The target is a bacterial RNA polymerase sigma factor of the sigma-70 family.

Target sequence: MGRKKAIAQEIPHLRRYARALLRESAEADDLVQDCIERALARLHQWRDRDSPRQWLFTIMHNLHVDEVRKRQRQASSPALTIIDGDPLAEKPRQQLHLEARDVLAALHALPDERREALVLVGVEGLNYRDAAAVLGIPVGTLTSRLARGREQLRAMLDGDGLPAANIRSLKP

Starting minibinder: SRERKRRRLIELLDELEIEKDIAIWLYRSRINENNDDDDDDDGDEDAEKEVEKLREYFKRERKKLIAYFQ

Folding the sequences together gives this model.
Amino acid sequence: MGRKKAIAQEIPHLRRYARALLRESAEADDLVQDCIERALARLHQWRDRDSPRQWLFTIMHNLHVDEVRKRQRQASSPALTIIDGDPLAEKPRQQLHLEARDVLAALHALPDERREALVLVGVEGLNYRDAAAVLGIPVGTLTSRLARGREQLRAMLDGDGLPAANIRSLKP
Amino acid sequence: SRERKRRRLIELLDELEIEKDIAIWLYRSRINENNDDDDDDDGDEDAEKEVEKLREYFKRERKKLIAYFQ
Repeated sequence: MGRKKAIAQEIPHLRRYARALLRESAEADDLVQDCIERALARLHQWRDRDSPRQWLFTIMHNLHVDEVRKRQRQASSPALTIIDGDPLAEKPRQQLHLEARDVLAALHALPDERREALVLVGVEGLNYRDAAAVLGIPVGTLTSRLARGREQLRAMLDGDGLPAANIRSLKP
Repeated sequence: SRERKRRRLIELLDELEIEKDIAIWLYRSRINENNDDDDDDDGDEDAEKEVEKLREYFKRERKKLIAYFQ
């Protein structure tokens, strides 16, 4: 069966999706690898003519949600001084809020739910219904998150920094 | 190593593609914000010109990136 080939053909899309979700390249690469491993373990569960891309995005979303919850649980129990969950990623490059003219950095600064919606629709081009299905939310919730995400991105990039002006400052 | 340079190039090309897609989506969302199904063809033409400028900008950046890793 060509299912393994279908998964492999989607790797560039998975890689871009994960990069848009996660600021750290190493975390994005791990997410892609975890997604592929999960998909291969569930290969016989993929039955229909469903789009392999949408199916894989659903797997990736669920893995991402699980990872976020795991981190929140670990962070919300520091009373016993688990001093450092991760020794190294604790100090990201923190000056990015001042330079939110970088489109990718602005995307990463969004709340997770808004970023997820925007990435599926704005980056991967899913229609609203399919994106909502990947995220497991009503279409109205997706639409609201897209509207809020757009508003927040525009505010971070400054209304005068819309494409014509921002183009000149996108690169050093 | 050559392999590591190639991986780095792919990462940067992916990031550039994401930036292009978001910039275009953000710009086109402005048209949707008018929310009239009737007729903003004038707005669509102006938005399409700006989208084309964005595409040309990102094409040039892509070429620079590839050339840098040559």

All structures and binding changes here are computed predictions, not measurements.

The first mutant is E11D, in the binder's first helix, where Glu11 sits near the like charge of target Asp29. Its predicted affinity, set against the starting parent, comes out even. The binder shifts, and Asp11 only grazes target Ser25. Any relief from repulsion seems too small to matter, and the substitution is not kept.

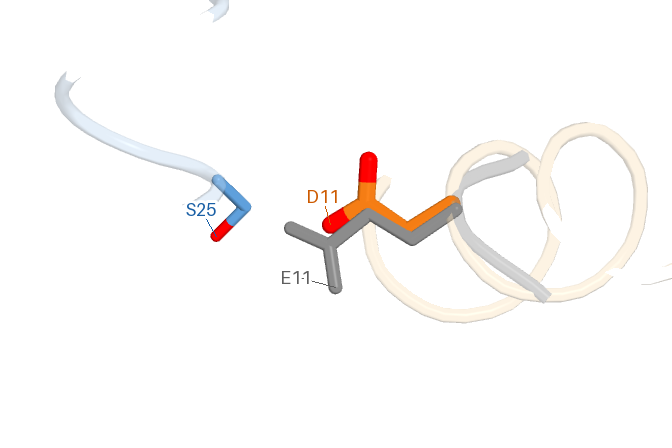
E11D near target Ser25, with the old binder overlaid on the new pose, the old side chain gray, the new one orange and target residues blue. Here and below, any dashes link polar atoms that lie close in one sampled model; some don't hold up in repeat predictions, and the text doesn't count them.

Next come D14Y and E33Y together, both in the first helix. Binder Asp14 lies against target Arg15 and forms a salt bridge with it, while binder Glu33 pairs with target Arg154. The predicted verdict is an impaired binder. This mutant cannot be placed on the target with confidence, so there are no new contacts to read. Losing two charge pairs is a plausible cause, but the blame cannot be divided from this result alone.

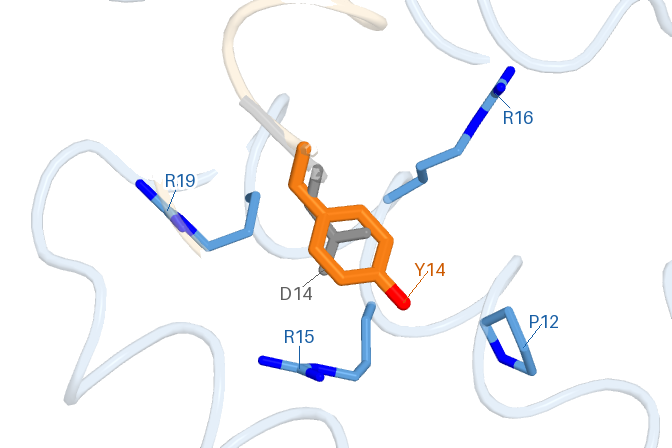
D14Y with target Pro12, Arg15, Arg16 and Arg19.

W25F shrinks a first-helix tryptophan that rests against target Leu118, Gly122, Leu146 and Arg150. It weakens modelled affinity for the target. In a shifted pose, Phe25 meets target Leu118, Val121 and Gly122 but no longer Leu146 or Arg150. A smaller ring without a polar group may be less able to engage the arginine while sitting on this nonpolar patch.

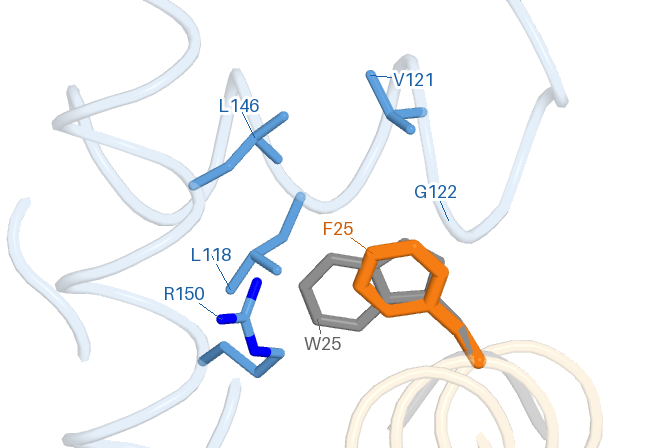
W25F among target Leu118, Val121, Gly122, Leu146 and Arg150.

Another mutant replaces the same tryptophan through W25Q and adds I10E, at an isoleucine that just brushes target Arg15. With both, affinity is expected to stay put. Glu10 finds no lasting partner, and Gln25 lies against target Val123. The binder takes a different pose altogether, so this does not show that glutamine can do the tryptophan's job. Neither substitution is kept.

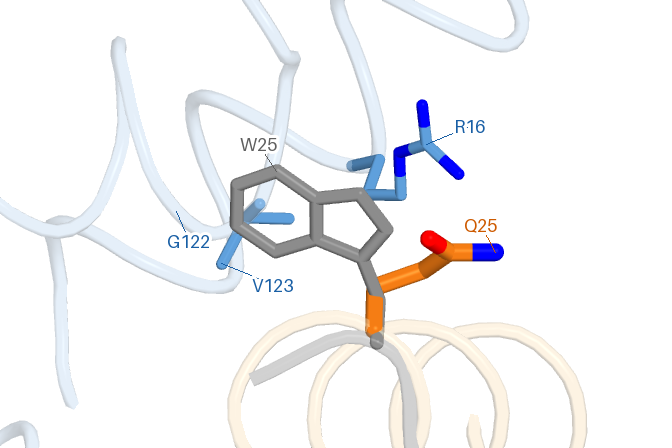
W25Q with target Arg16, Gly122 and Val123, the old binder overlaid on the new pose.

E15D shortens a first-helix glutamate that leans on target Leu104. It appears to have no effect on predicted binding. After a shift in pose, Asp15 still touches Leu104 and also forms a salt bridge with target Arg19. The extra pairing brings no evident benefit, and the parent stands.

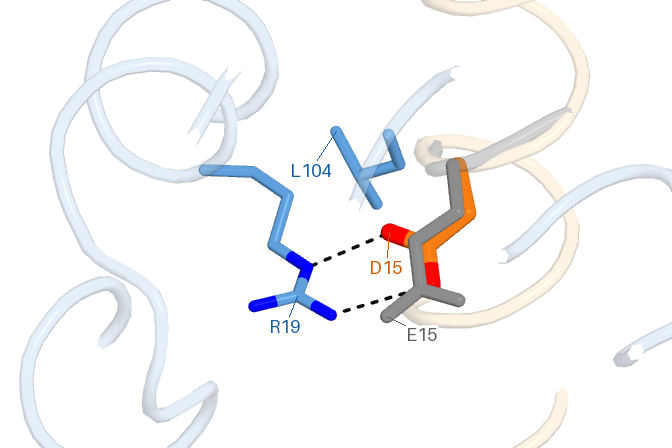
E15D beside target Arg19 and Leu104, with the old binder superimposed on the new pose.

D21N swaps an acid for an amide in the middle of the first helix, where Asp21 scarcely reaches target Gly122 and Val123. Against the parent, its computed affinity comes out far ahead. Asn21 nestles against target Val123 and hydrogen bonds to its backbone. As the pose adjusts, binder Ile10 settles onto target Arg15, and binder Glu19 leaves target Leu104. The likely explanation is that asparagine can donate a hydrogen bond, which charged aspartate cannot, and costs less to strip of water beside a nonpolar surface. This mutant becomes the parent.

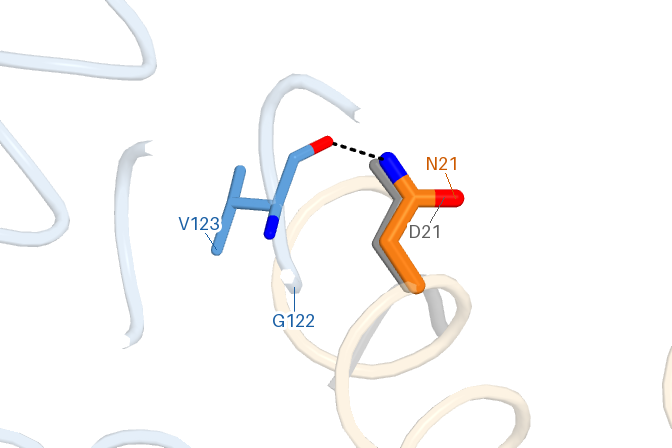
D21N next to target Gly122 and Val123.

On that background, E15A and E17D trim two first-helix acids. Glu15 now forms a salt bridge with target Arg19 and touches target Leu104, while Glu17 rests on target Arg16. The modelled verdict is an equivalent binder. Ala15 and Asp17 keep only glancing contact with Leu104 and Arg16, respectively. Binder Asp14 trades its salt bridge with target Arg16 for one with Arg19, which binder Glu11 also reaches, so neighboring acids may be compensating. The parent is retained.

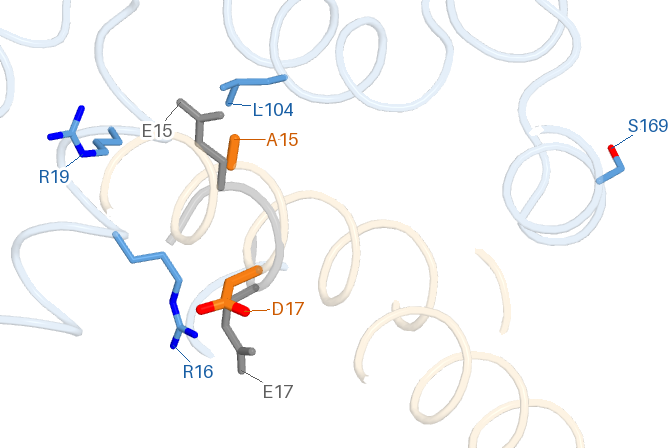
E15A and E17D with target Arg16, Arg19 and Leu104.

R30K alters a residue late in the first helix, where Arg30 lies close to the equally positive target Arg154. It leaves predicted affinity as is. Lys30 only skims Arg154 and preserves the charge, so probably little changes electrostatically. It is not carried forward.

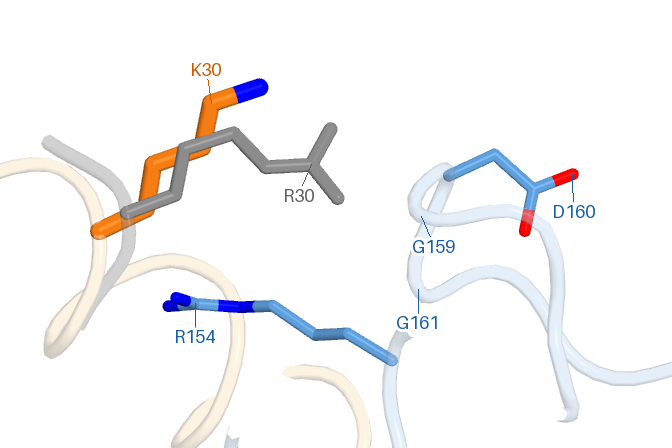
R30K near target Arg154, Gly159, Asp160 and Gly161.

R30G removes that side chain entirely, along with its positive charge beside target Arg154. Here affinity will probably hold steady, going by the prediction. Gly30 hardly contacts Arg154. Glycine usually costs helix stability, which might offset reduced repulsion, but the simpler reading is that this side chain contributes little. The parent keeps its arginine.

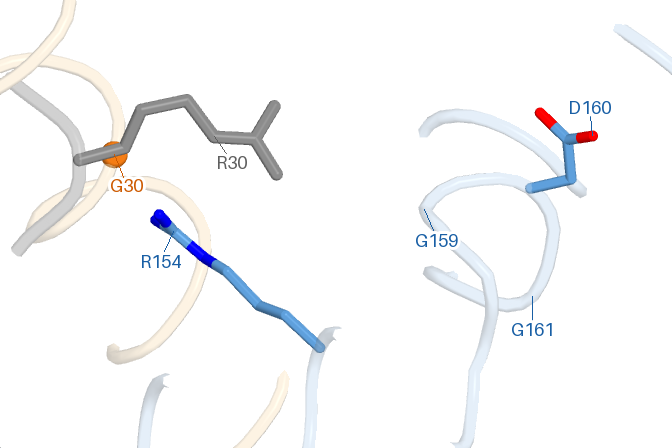
R30G with target Arg154 and Gly159 through Asp160 to Gly161.

E33Y now comes alone, replacing a glutamate that in this parent forms salt bridges with target Arg150 and Arg154. It seems to make no difference to computed binding and is set aside. Tyr33 has no consistent target contact, while binder Arg30 comes to rest on Arg154. Those salt bridges look dispensable. That casts suspicion on D14Y in the earlier double tyrosine mutant, although the parent differed and D14Y is never tested alone.

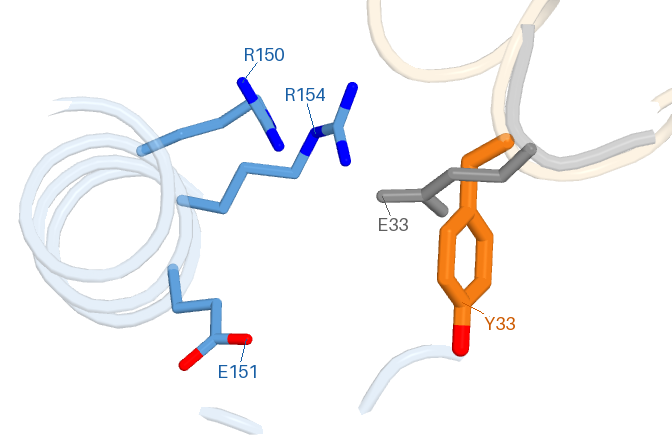
E33Y with target Arg150, Glu151 and Arg154.

The next mutant combines E15R and L65Q. Binder Glu15 pairs with target Arg19 and touches target Leu104, while binder Leu65, in the second helix, grazes target Leu170. Predicted affinity comes out level with the parent's. Arg15 keeps the Leu104 contact and forms a salt bridge with target Asp102, and Gln65 holds no steady contact. Binder Glu11 and Ile22 also gain contact with target Arg19 and Leu107, respectively. Position 15 may accept either charge because both kinds of partner are within reach. Neither substitution is adopted.

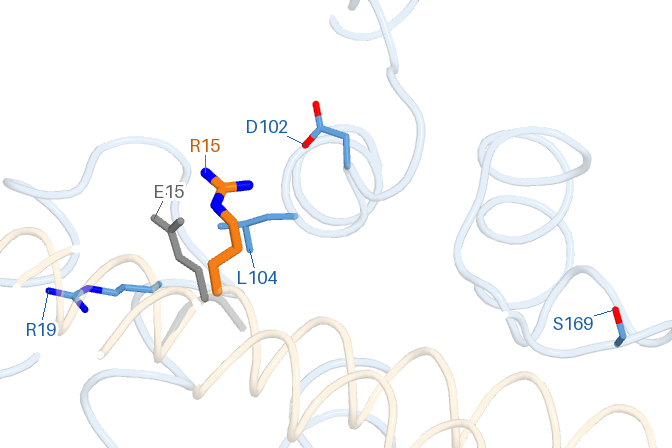
E15R among target Arg19, Asp102 and Leu104.

R30E with E33N reverses the binder's positive charge near target Arg154 and removes the acid that pairs with target Arg150 and Arg154. The prediction is an equivalent binder. Glu30 lies against Arg154, Asn33 has no regular partner, and binder Glu11 gains a hydrogen bond to target Ser25. Charge at this end of the helix again seems to count for little, and the parent is unchanged.

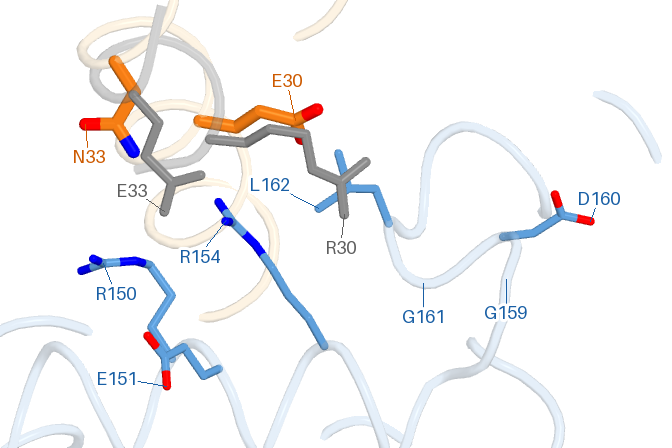
R30E and E33N near target Arg150, Glu151, Arg154 and Asp160.

E11Q and W25Y are then made together. In this parent, Glu11 has no stable target contact, and Trp25 covers target Leu118, Gly122, Leu146 and Arg150. The pair improves predicted affinity for the target. In a shifted pose, Tyr25 sits against target Leu118, Val121, Gly122 and Arg150 and hydrogen bonds to that arginine. Binder Ser29 gains a hydrogen bond to target Arg154, while Gln11 merely brushes target Arg19 and Ser25. The tyrosine hydroxyl plausibly supplies the link to Arg150 that phenylalanine lacked, but neither substitution is isolated, so the credit belongs to the pair. Both go into the new parent.

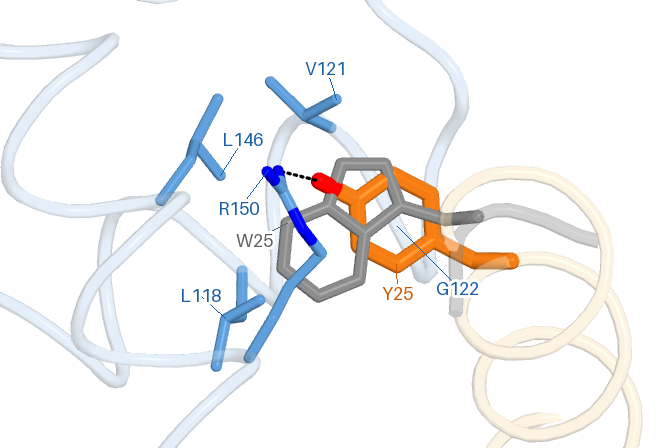
W25Y among target Leu118, Val121, Gly122, Leu146 and Arg150.

I22L moves the branch point of a first-helix side chain that contacts target Val103 and Val123. With this substitution, affinity is expected to stay where it is. The pose shifts, and Leu22 keeps both contacts while adding target Leu107 and Leu153. Either aliphatic residue seems to suit this hydrophobic surface, and the wider reach brings no clear gain, so Ile22 stays.

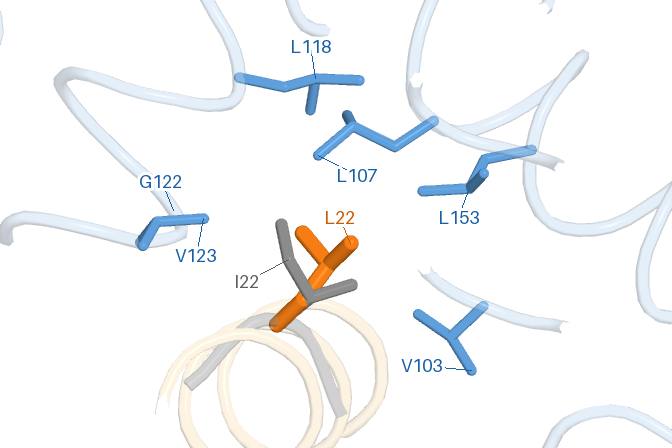
I22L with target Val103, Leu107, Val123 and Leu153.

N21I is paired with R30S. Binder Asn21 rests on target Val123 and hydrogen bonds to its backbone, while binder Arg30 only just reaches target Arg154. The combination appears to impair modelled binding severely and is dropped. Ile21 touches target Arg16 and Val123, but its side chain cannot hydrogen bond, and Ser30 remains marginal. As the binder shifts, its Glu19 gains a hydrogen bond to the backbone of target Leu104, but its Ile10 loses packing against target Arg15, and its Asp14 against target Arg15 and Arg16. Since position 30 tolerated even glycine, losing the Asn21 hydrogen bond is the likelier cause, though N21I is not tested alone.

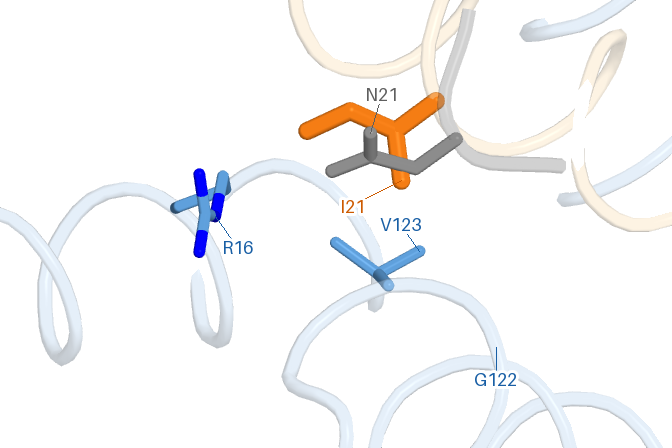
N21I beside target Arg16, Gly122 and Val123.

The best design overall carries E11Q, D21N and W25Y. It is predicted to bind far better than the start, with a confidently modelled interface.

Final sequence: SRERKRRRLIQLLDELEIEKNIAIYLYRSRINENNDDDDDDDGDEDAEKEVEKLREYFKRERKKLIAYFQ

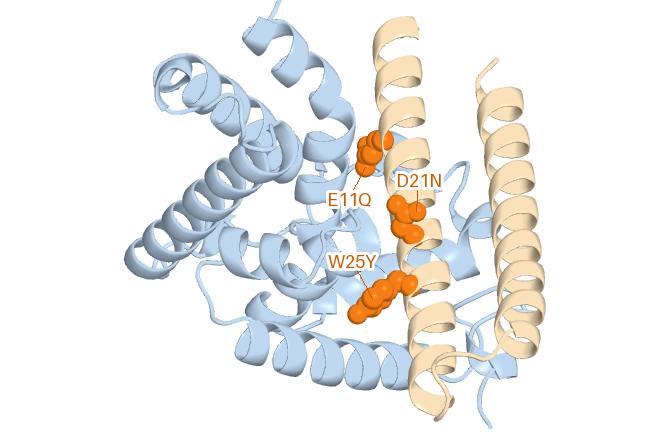
The whole final complex, with the target pale blue, the binder pale orange and the side chains that differ from the start as orange spheres.

For this target, the predictions favor a binder whose first helix combines hydrophobic packing with well-placed hydrogen bonds. Binder Ile18, Ile22 and Leu26 cover a surface that includes target Ala20, Val103, Leu104, Val123 and Leu153, and leucine serves equally at 22. The clearest preference is at binder position 21, for a small neutral amide that bonds to the backbone of target Val123. At position 25, the favored residue is tyrosine, tested alongside Gln11, with its ring on the patch around target Leu118 and a hydrogen bond to target Arg150. An acid at binder position 14, facing target Arg15 and Arg16, is probably worth keeping. The second helix adds contacts to target Pro92 and Arg93, though their value is untested.

Binder positions 15, 30 and 33 tolerate varied side chains, and rearranging their charges brings no predicted gain. The choices to avoid are aspartate and probably isoleucine at 21, phenylalanine at 25, and tyrosines replacing the acids at 14 and 33 together.